User: The target is a putative pterin-4-alpha-carbinolamine dehydratase from Stanieria cyanosphaera: MFLLSQKILKFLVAFGVTLLLFNNIKIVKANAETMLMNQTEINQQIQSLSGWTTDGKKITRTFKFKDFVDAIAFVNKLVEPAEAAGHHPDLSISYNKVTVNLTTHDAGGITQKDFDLAQQITQLAE

The starting antibody Fv, numbered sequentially along each chain, is: VH: EVKLLESGGGLVKPGGSLKLSCTASGINLSNWTLSWVRQIPEKRLEWVASISLIDSTNYPDSVAGRFTISRDNVRNILYLQMSSLRSEDTALYYCARGLFLDYWGQGTLVTVSS VL: DIVMTQAAFSNPVTLGTSASISCRSTKSLLDSNGITQLYWYLQKPGQSPQLLIYQLSNRASGVPNRFSSSGSGTDFTLRISRVEAEDVGVYYCAQLDEYTKTFGGGTKLEIK

Co-folded model of the target and the binder:
């Protein structure tokens, strides 16, 4: 059975404050790393999403439609899932093409939120 | 200006059927998840059906198998087909827009009584 | 299924003072996106419900800033500062997700 003296306890408290600051930094880094996907995770998920590409910082797909009317109709369908998720794509429209970019700005890269929304967006295009 | 208007309510005997309609103006229903919610006058609200952007439907156990939600995106109309009606289905029926239910119609009254 | 619980009546309030309405869920409403899927509705006498608050703390369009909402995963409070006569009605909390939607029993705001 381990017994702590007052001198050891004061040292552990002081060392514990340093460890708590280090653990708080570690917890913040772990949460950012949990939100941020590593390259292996990105590569695995991008392969399961038809037509999406990545540069390591965002995921991108260009959807092609019959005409401008269909392109705008697609864009309008993105509003509800983006609002519900609290997560919004960057959009670019060129006539019958809609380019969708997804990244998590607060995390500084790609997170699971980007892939979850990309999957929903892919279903709306089908 | 968005308007949702329910119709098709009325008096029906137990075991009977009704089809409710919700007509919309000022919005395109194809852009929204849509729901039916019912209320016994001045009592609780109860969700009874939803249809997603990809036409996936969901129902609570209380109405599953008896109620069918559908929509006609060309005519901009939402429907609720009700069958095997029971006295406990008596309520004011609202259509509501979106995952947030952020806009509601005025409701149509369904009374199920012998 | 998630059960949403409210008291049927608020404590009566004097016009111009604040009111609080409580809501409790049987499960956490925090979703996988880190968003708490709690909603508040007001039904004024003779009217259909109207959205006040979405996703825990966001006011719907046109809702005055004297309405606010806060809480944690299962315990929620709607606060109304400077209660006005037009605030009379029944306040419903709700859990809304893709597959199910459940409403509290409603809390009637009483004014002295």
């Amino acid at each position: 059975m381990f017994l702590l003296s007052q001198k050891i306890l004061k040292f552990l408290v002081a060392f514990g404050v340093t460890l708590l600051l280090f653990n708080n930094i570690k917890i913040v880094k772990a949460n950012a790393e949990t939100m941020l996907m590593n390259q292996t995770e990105i590569n695995q998920q991008i392969q399961s999403l038809s037509g999406w590409t990545t540069d390591g910082k965002k995921i991108t797909r260009t959807f092609k439609f019959k005409d401008f009317v269909d392109a705008i109709a697609f864009v309008n369908k993105l509003v509800e899932p983006a609002e519900a998720a609290g997560h919004h794509p960057d959009l670019s429209i060129s006539y019958n093409k809609v380019t969708v970019n997804l990244t998590t700005h607060d995390a500084g890269g790609i997170t699971q939120k980007d892939f979850d929304l990309a999957q929903q967006i892919t279903q709306l295009a089908e | 200006e968005v308007k949702l208007l329910e119709s098709g309510g009325g008096l029906v005997k137990p075991g009977g059927s009704l089809k409710l309609s919700c007509t919309a103006s000022g919005i395109n229903l194809s852009n929204w998840t849509l729901s039916w919610v019912r209320q016994i006058p001045e009592k609780r609200l109860e969700w009874v059906a939803s249809i997603s952007l990809i036409d996936s439907t969901n129902y609570p156990d209380s109405v599953a198998g008896r109620f069918t939600i559908s929509r006609d995106n060309v005519r901009n109309i939402l429907y609720l087909q009700m069958s095997s009606l029971r006295s406990e289905d008596t309520a004011l029926y609202y259509c509501a827009r979106g995952l947030f239910l952020d806009y509601w119609g005025q409701g149509t009254l369904v009374t199920v009584s012998s | 299924d998630i059960v949403m619980t409210q008291a049927a009546f608020s404590n009566p309030v004097t016009l111009g003072t604040s009111a609080s309405i409580s809501c409790r869920s049987t499960k956490s409403l925090l979703d996988s996106n880190g968003i708490t899927q709690l909603y508040w509705y007001l039904q004024k006498p003779g009217q259909s419900p109207q959205l006040l608050i979405y996703q825990l703390s966001n006011r719907a369009s046109g809702v005055p800033n004297r309405f606010s909402s806060s809480g944690s995963g299962t315990d929620f409070t709607l606060r109304i500062s400077r209660v006005e006569a037009e605030d009379v009605g029944v306040y419903y909390c709700a859990q809304l997700d893709e597959y199910t939607k459940t409403f509290g029993g409603g809390t009637k705001l009483e004014i002295k």

Model: The complexes are modeled, so every structure and binding outcome is predicted rather than measured.

User: VH Ser30 grazes target Lys77, and VH Ile54 brushes target Gln123 and Leu124. What happens to binding with VH Ser30Asp/Ile54Leu?

Model: It is predicted to improve, making this candidate the parent for further mutations. Asp30 forms a salt bridge with Lys77 and Leu54 rests against Gln123, though VL Asn33 loses a backbone hydrogen bond to target Lys113. Either new contact could explain the gain.

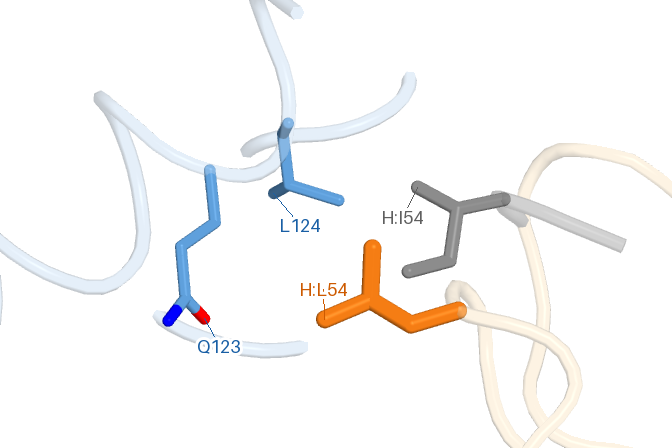
VH Ile54Leu is shown with the old side chain gray, the new one orange, and target Gln123 and Leu124 blue. These views use one predicted model apiece and draw its polar contacts as dashes; the text goes by what most predictions agree on, which may be fewer bonds.

User: VH Asp30 now pairs with target Lys77, while VL Gln37 skims target Ala84. Is VH Asp30Ser/VL Gln37Lys an improvement or a regression?

Model: A large predicted regression. No reliable binding arrangement emerges. Since the starting design accommodates Ser30, the new lysine may contribute.

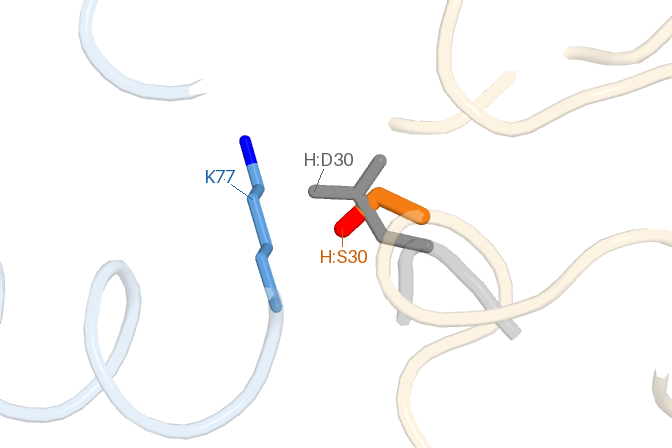
VH Asp30Ser is shown with target Lys77.

User: Does VH Asp30Gln, replacing that same partner of Lys77, reduce affinity?

Model: Yes, predicted affinity falls sharply, and the model cannot place the antibody confidently. Glutamine is uncharged and longer, so it may fit poorly; this does not establish that the salt bridge is essential.

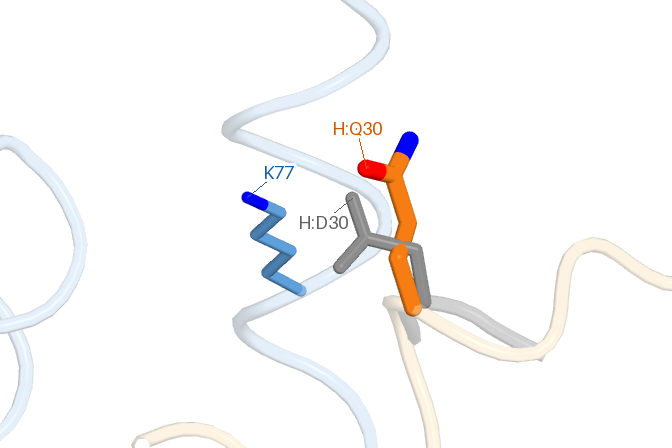
VH Asp30Gln is overlaid on the parent's pose beside target Lys77.

User: VH Thr33 hydrogen-bonds to target Glu80 through backbone and side chain. What happens with VH Thr33Arg?

Model: Predicted binding gets much weaker, with no dependable pose. Arginine complements glutamate in charge, but is probably too long for a spot where threonine bonds at close range.

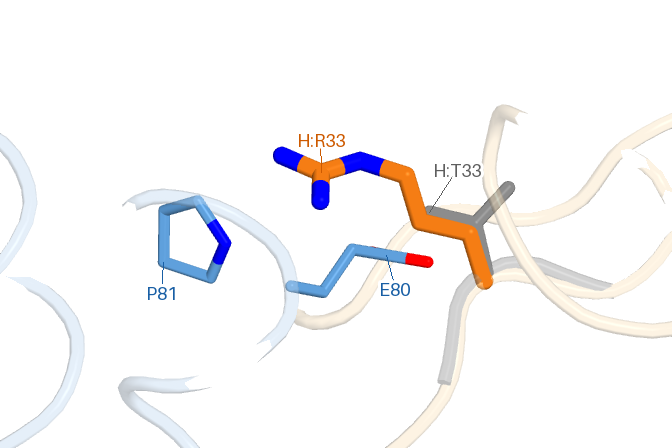
VH Thr33Arg is overlaid on the parent's pose beside target Glu80 and Pro81.

User: VH Asn31 lies against target Asn76, and VH Leu53 against target Leu124. Is VH Asn31Ala/Leu53Trp an improvement or a regression?

Model: A severe regression in the prediction, leaving the contacts uncertain. Alanine may give up useful packing, or tryptophan may crowd the interface; their effects cannot be separated.

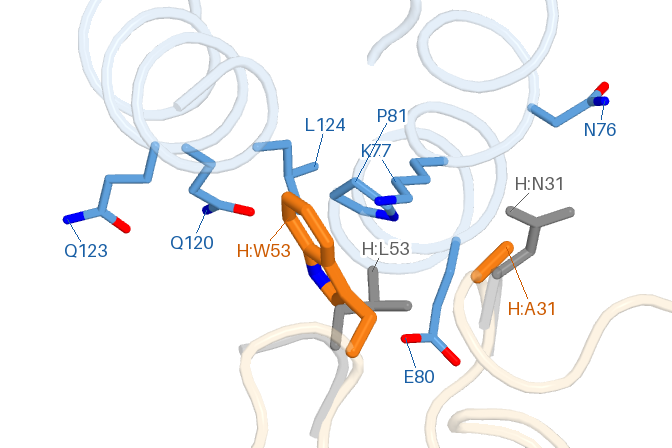
VH Asn31Ala/Leu53Trp is overlaid on the parent's pose near target residues including Asn76, Glu80 and Leu124.

User: VH Asn28 has no stable target contact, and VL Ile35 sits against target Ala85. Does VH Asn28Thr/VL Ile35Leu reduce affinity?

Model: No, predicted affinity increases, and both mutations carry forward. Thr28 stays out of steady contact, Leu35 still meets Ala85, and VL Asn33 regains its backbone hydrogen bond to target Lys113. Leucine might settle that VL loop better, although either mutation could be responsible.

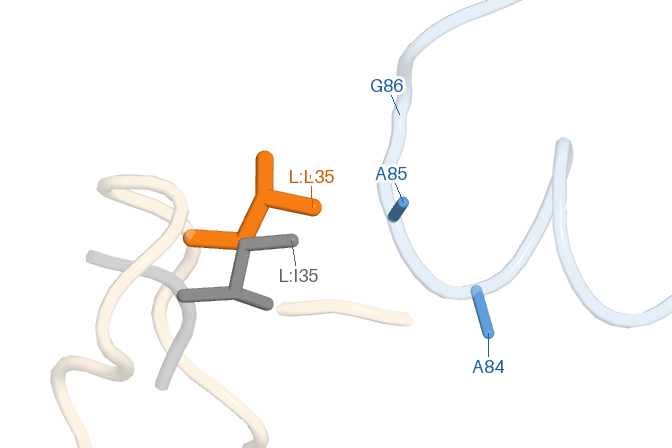
VL Ile35Leu is shown with target Ala84, Ala85 and Gly86.

User: Neither VH Asp55 nor VL Thr100 consistently touches the target. What happens with VH Asp55Gly/VL Thr100Ser?

Model: Modeled binding gets weaker, so the parent stays. Neither replacement engages the target, and contacts do not explain the loss. The smaller residues might loosen their loops.

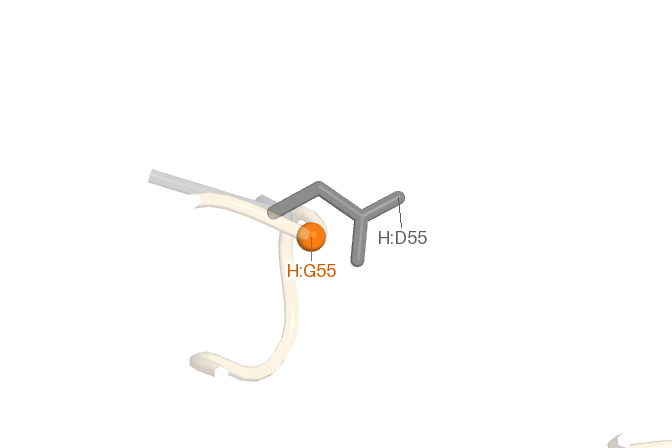
VH Asp55Gly is shown with no target residue close enough to draw.

User: VL Asp97 also lacks a steady target partner. Is VL Asp97Ser an improvement or a regression?

Model: Neither; it is predicted to perform on par and is not kept. Serine finds no partner either, suggesting that this charge matters little.

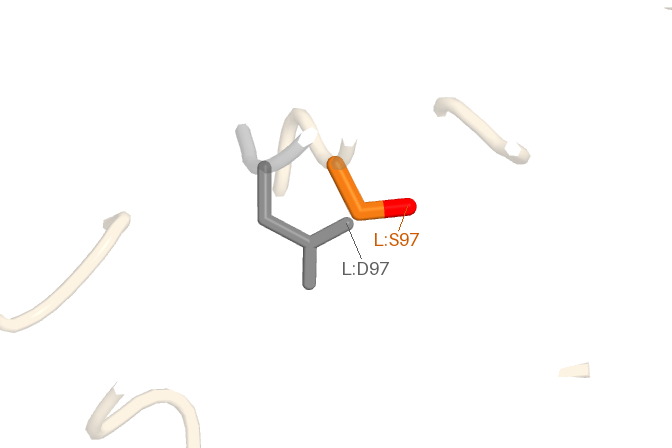
VL Asp97Ser is shown with no target residue nearby.

User: Does VL Tyr99Thr, at another position without lasting target contact, reduce affinity?

Model: No, computed affinity seems steady, and the parent is retained. Threonine also stays clear of the target, so the aromatic ring appears dispensable.

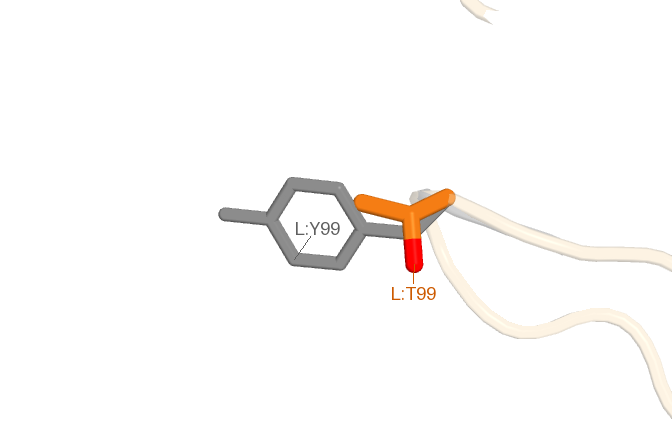
VL Tyr99Thr is shown without any neighboring target residue.

User: VH Gly98 lightly touches target Glu80. What happens with VH Gly98Ala?

Model: Predicted binding improves, and this candidate becomes the parent. Alanine still only grazes Glu80, so that contact does not explain the gain. Its methyl group may restrict the backbone and steady CDR-H3.

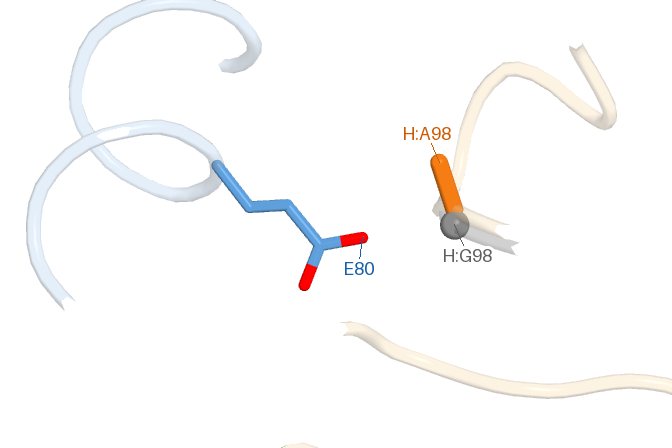
VH Gly98Ala is shown with target Glu80.

User: VH Leu54 now nestles against target Gln123 and Leu124, while VH Ala98 skims Glu80. Is VH Leu54Val/Ala98Gly an improvement or a regression?

Model: A predicted regression. Val54 scarcely reaches Leu124, and Gly98 still skims Glu80. VL Gln55 loses a hydrogen bond to the backbone of target Glu83, although VH Asp30 recovers the Lys77 salt bridge, which is absent in this parent. Losing the favorable alanine probably contributes, and valine's shorter reach may too.

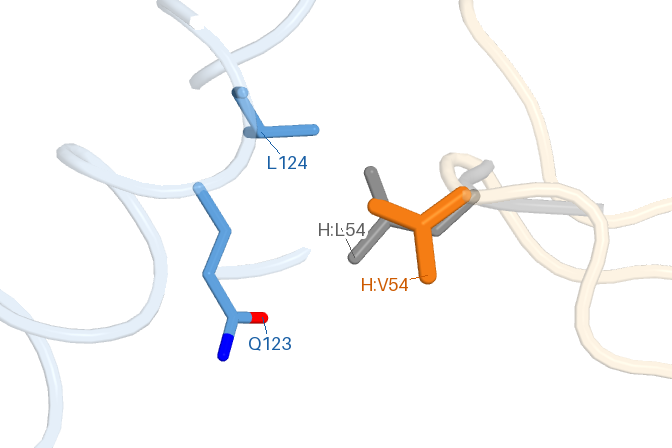
VH Leu54Val is shown with target Gln123 and Leu124.

User: In this parent, VH Asp30 only brushes target Lys77. Does VH Asp30Gly reduce affinity?

Model: No, predicted affinity is about the same, and Asp30 stays. Glycine makes no stable contact, so the charge seems optional here. Glutamine's earlier penalty may reflect its size or the different parent.

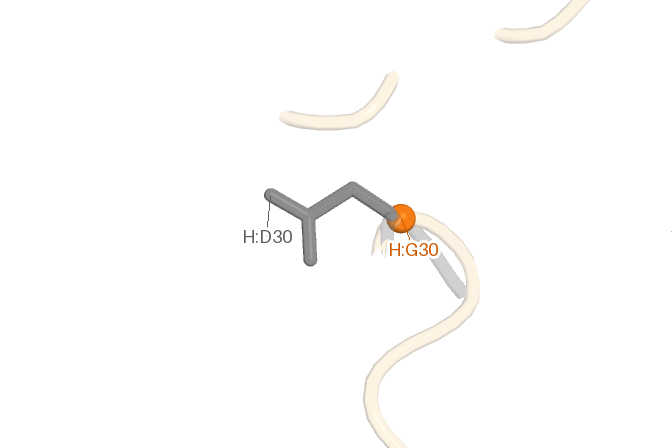
VH Asp30Gly is shown with the parent overlaid on the candidate's pose and no target residue nearby.

User: Returning to VH Leu54, against target Gln123 and Leu124, and VH Ala98, beside target Glu80, what happens with VH Leu54Ile/Ala98Gly?

Model: Binding is expected to weaken. Ile54 only brushes its partners, and Gly98 grazes Glu80. Again the VL Gln55 bond to Glu83 disappears as the VH Asp30 salt bridge returns. That repetition points to the shared glycine, though isoleucine, branched near the backbone like valine, may also pack less well.

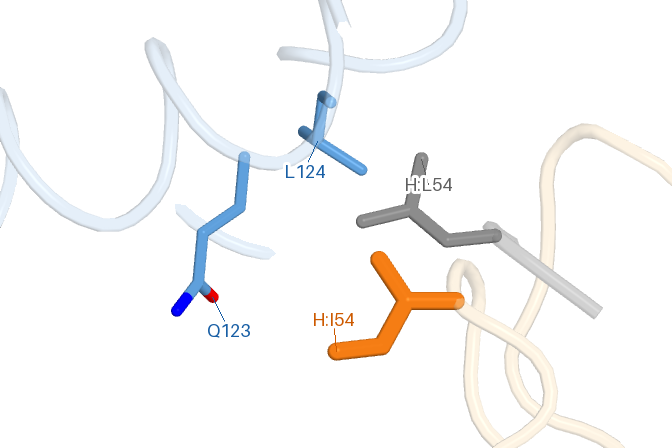
VH Leu54Ile is shown with target Gln123 and Leu124.

User: VH Leu99 presses against target Glu80 and makes a backbone hydrogen bond to it. Is VH Leu99Gly an improvement or a regression?

Model: A major predicted regression, with no trustworthy pose. Glycine removes the packing side chain and probably loosens the backbone that holds Glu80.

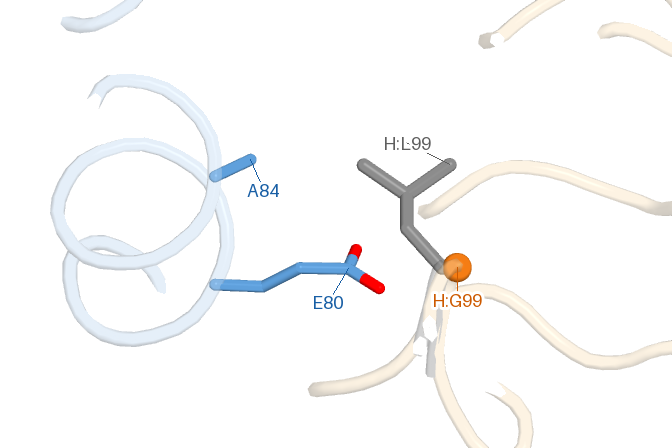
VH Leu99Gly is overlaid on the parent's pose beside target Glu80 and Ala84.

User: VH Leu34 and VL Glu98 make no persistent target contact. Does VH Leu34Met/VL Glu98Pro reduce affinity?

Model: No, computed affinity increases, and both mutations join the parent. Neither new residue steadily touches the target, so contacts offer no explanation. Methionine might improve internal packing, or proline might stiffen CDR-L3.

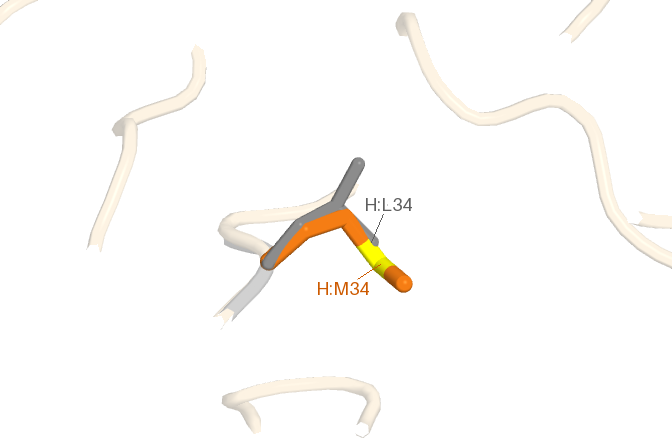
VH Leu34Met is shown with the previous parent overlaid on the candidate's pose and no target residue nearby.

User: VH Trp32 lies across target Val79 and Glu80, while VL Tyr99 has no regular partner. What happens with VH Trp32Leu/VL Tyr99Phe?

Model: Predicted binding gets far weaker. Leu32 merely grazes Glu80, Phe99 stays unengaged, and the pose shifts, bringing VH Leu53 against target Lys77. Losing tryptophan's broad ring is the likelier cause, since VL position 99 tolerates threonine in an earlier parent.

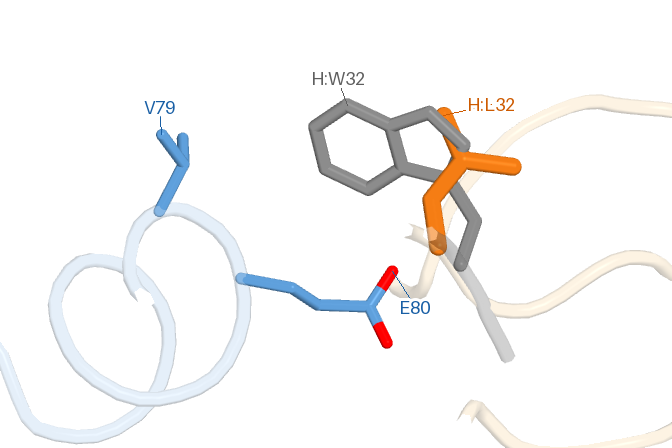
VH Trp32Leu is shown with target Val79 and Glu80.

User: Which candidate is best overall?

Model: The one carrying VH Asn28Thr/Ser30Asp/Leu34Met/Ile54Leu/Gly98Ala and VL Ile35Leu/Glu98Pro: VH: EVKLLESGGGLVKPGGSLKLSCTASGITLDNWTMSWVRQIPEKRLEWVASISLLDSTNYPDSVAGRFTISRDNVRNILYLQMSSLRSEDTALYYCARALFLDYWGQGTLVTVSS VL: DIVMTQAAFSNPVTLGTSASISCRSTKSLLDSNGLTQLYWYLQKPGQSPQLLIYQLSNRASGVPNRFSSSGSGTDFTLRISRVEAEDVGVYYCAQLDPYTKTFGGGTKLEIK

It is predicted to bind far better than the starting design, with moderate confidence in its modeled interface.

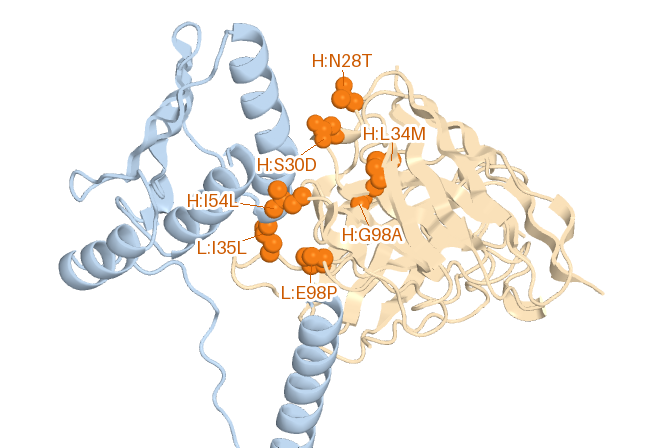
The whole final complex shows the target in pale blue, the binder in pale orange, and side chains that differ from the start as orange spheres.

User: What does this target want from a binder?

Model: The predictions favor a close fit around target Glu80, which sits in a helix. A small hydrogen-bonding side chain, VH Thr33, holds it, surrounded by the broad aromatic VH Trp32 and the aliphatic VH Leu53 and Leu99. Hydrophobic packing extends outward through VH Leu53 and Leu54 on target Leu124, VH Leu99 and Phe100 on target Glu83, and VL Leu35 on target Ala85.

Polar residues complete the interface. VH Asn31 meets target Asn76, VL Gln55 bonds to the backbone of target Glu83 and Ala84, and VL Asn33 bonds to target Lys113. VH Asp30 pairs with target Lys77, though that bridge appears optional.

The predictions also favor alanine over glycine at VH position 98. They disfavor glutamine at VH 30, arginine at VH 33, glycine at VH 99 and, probably, shrinking VH Trp32. Positions without direct contact deserve attention too, since mutations there can move predicted binding either way.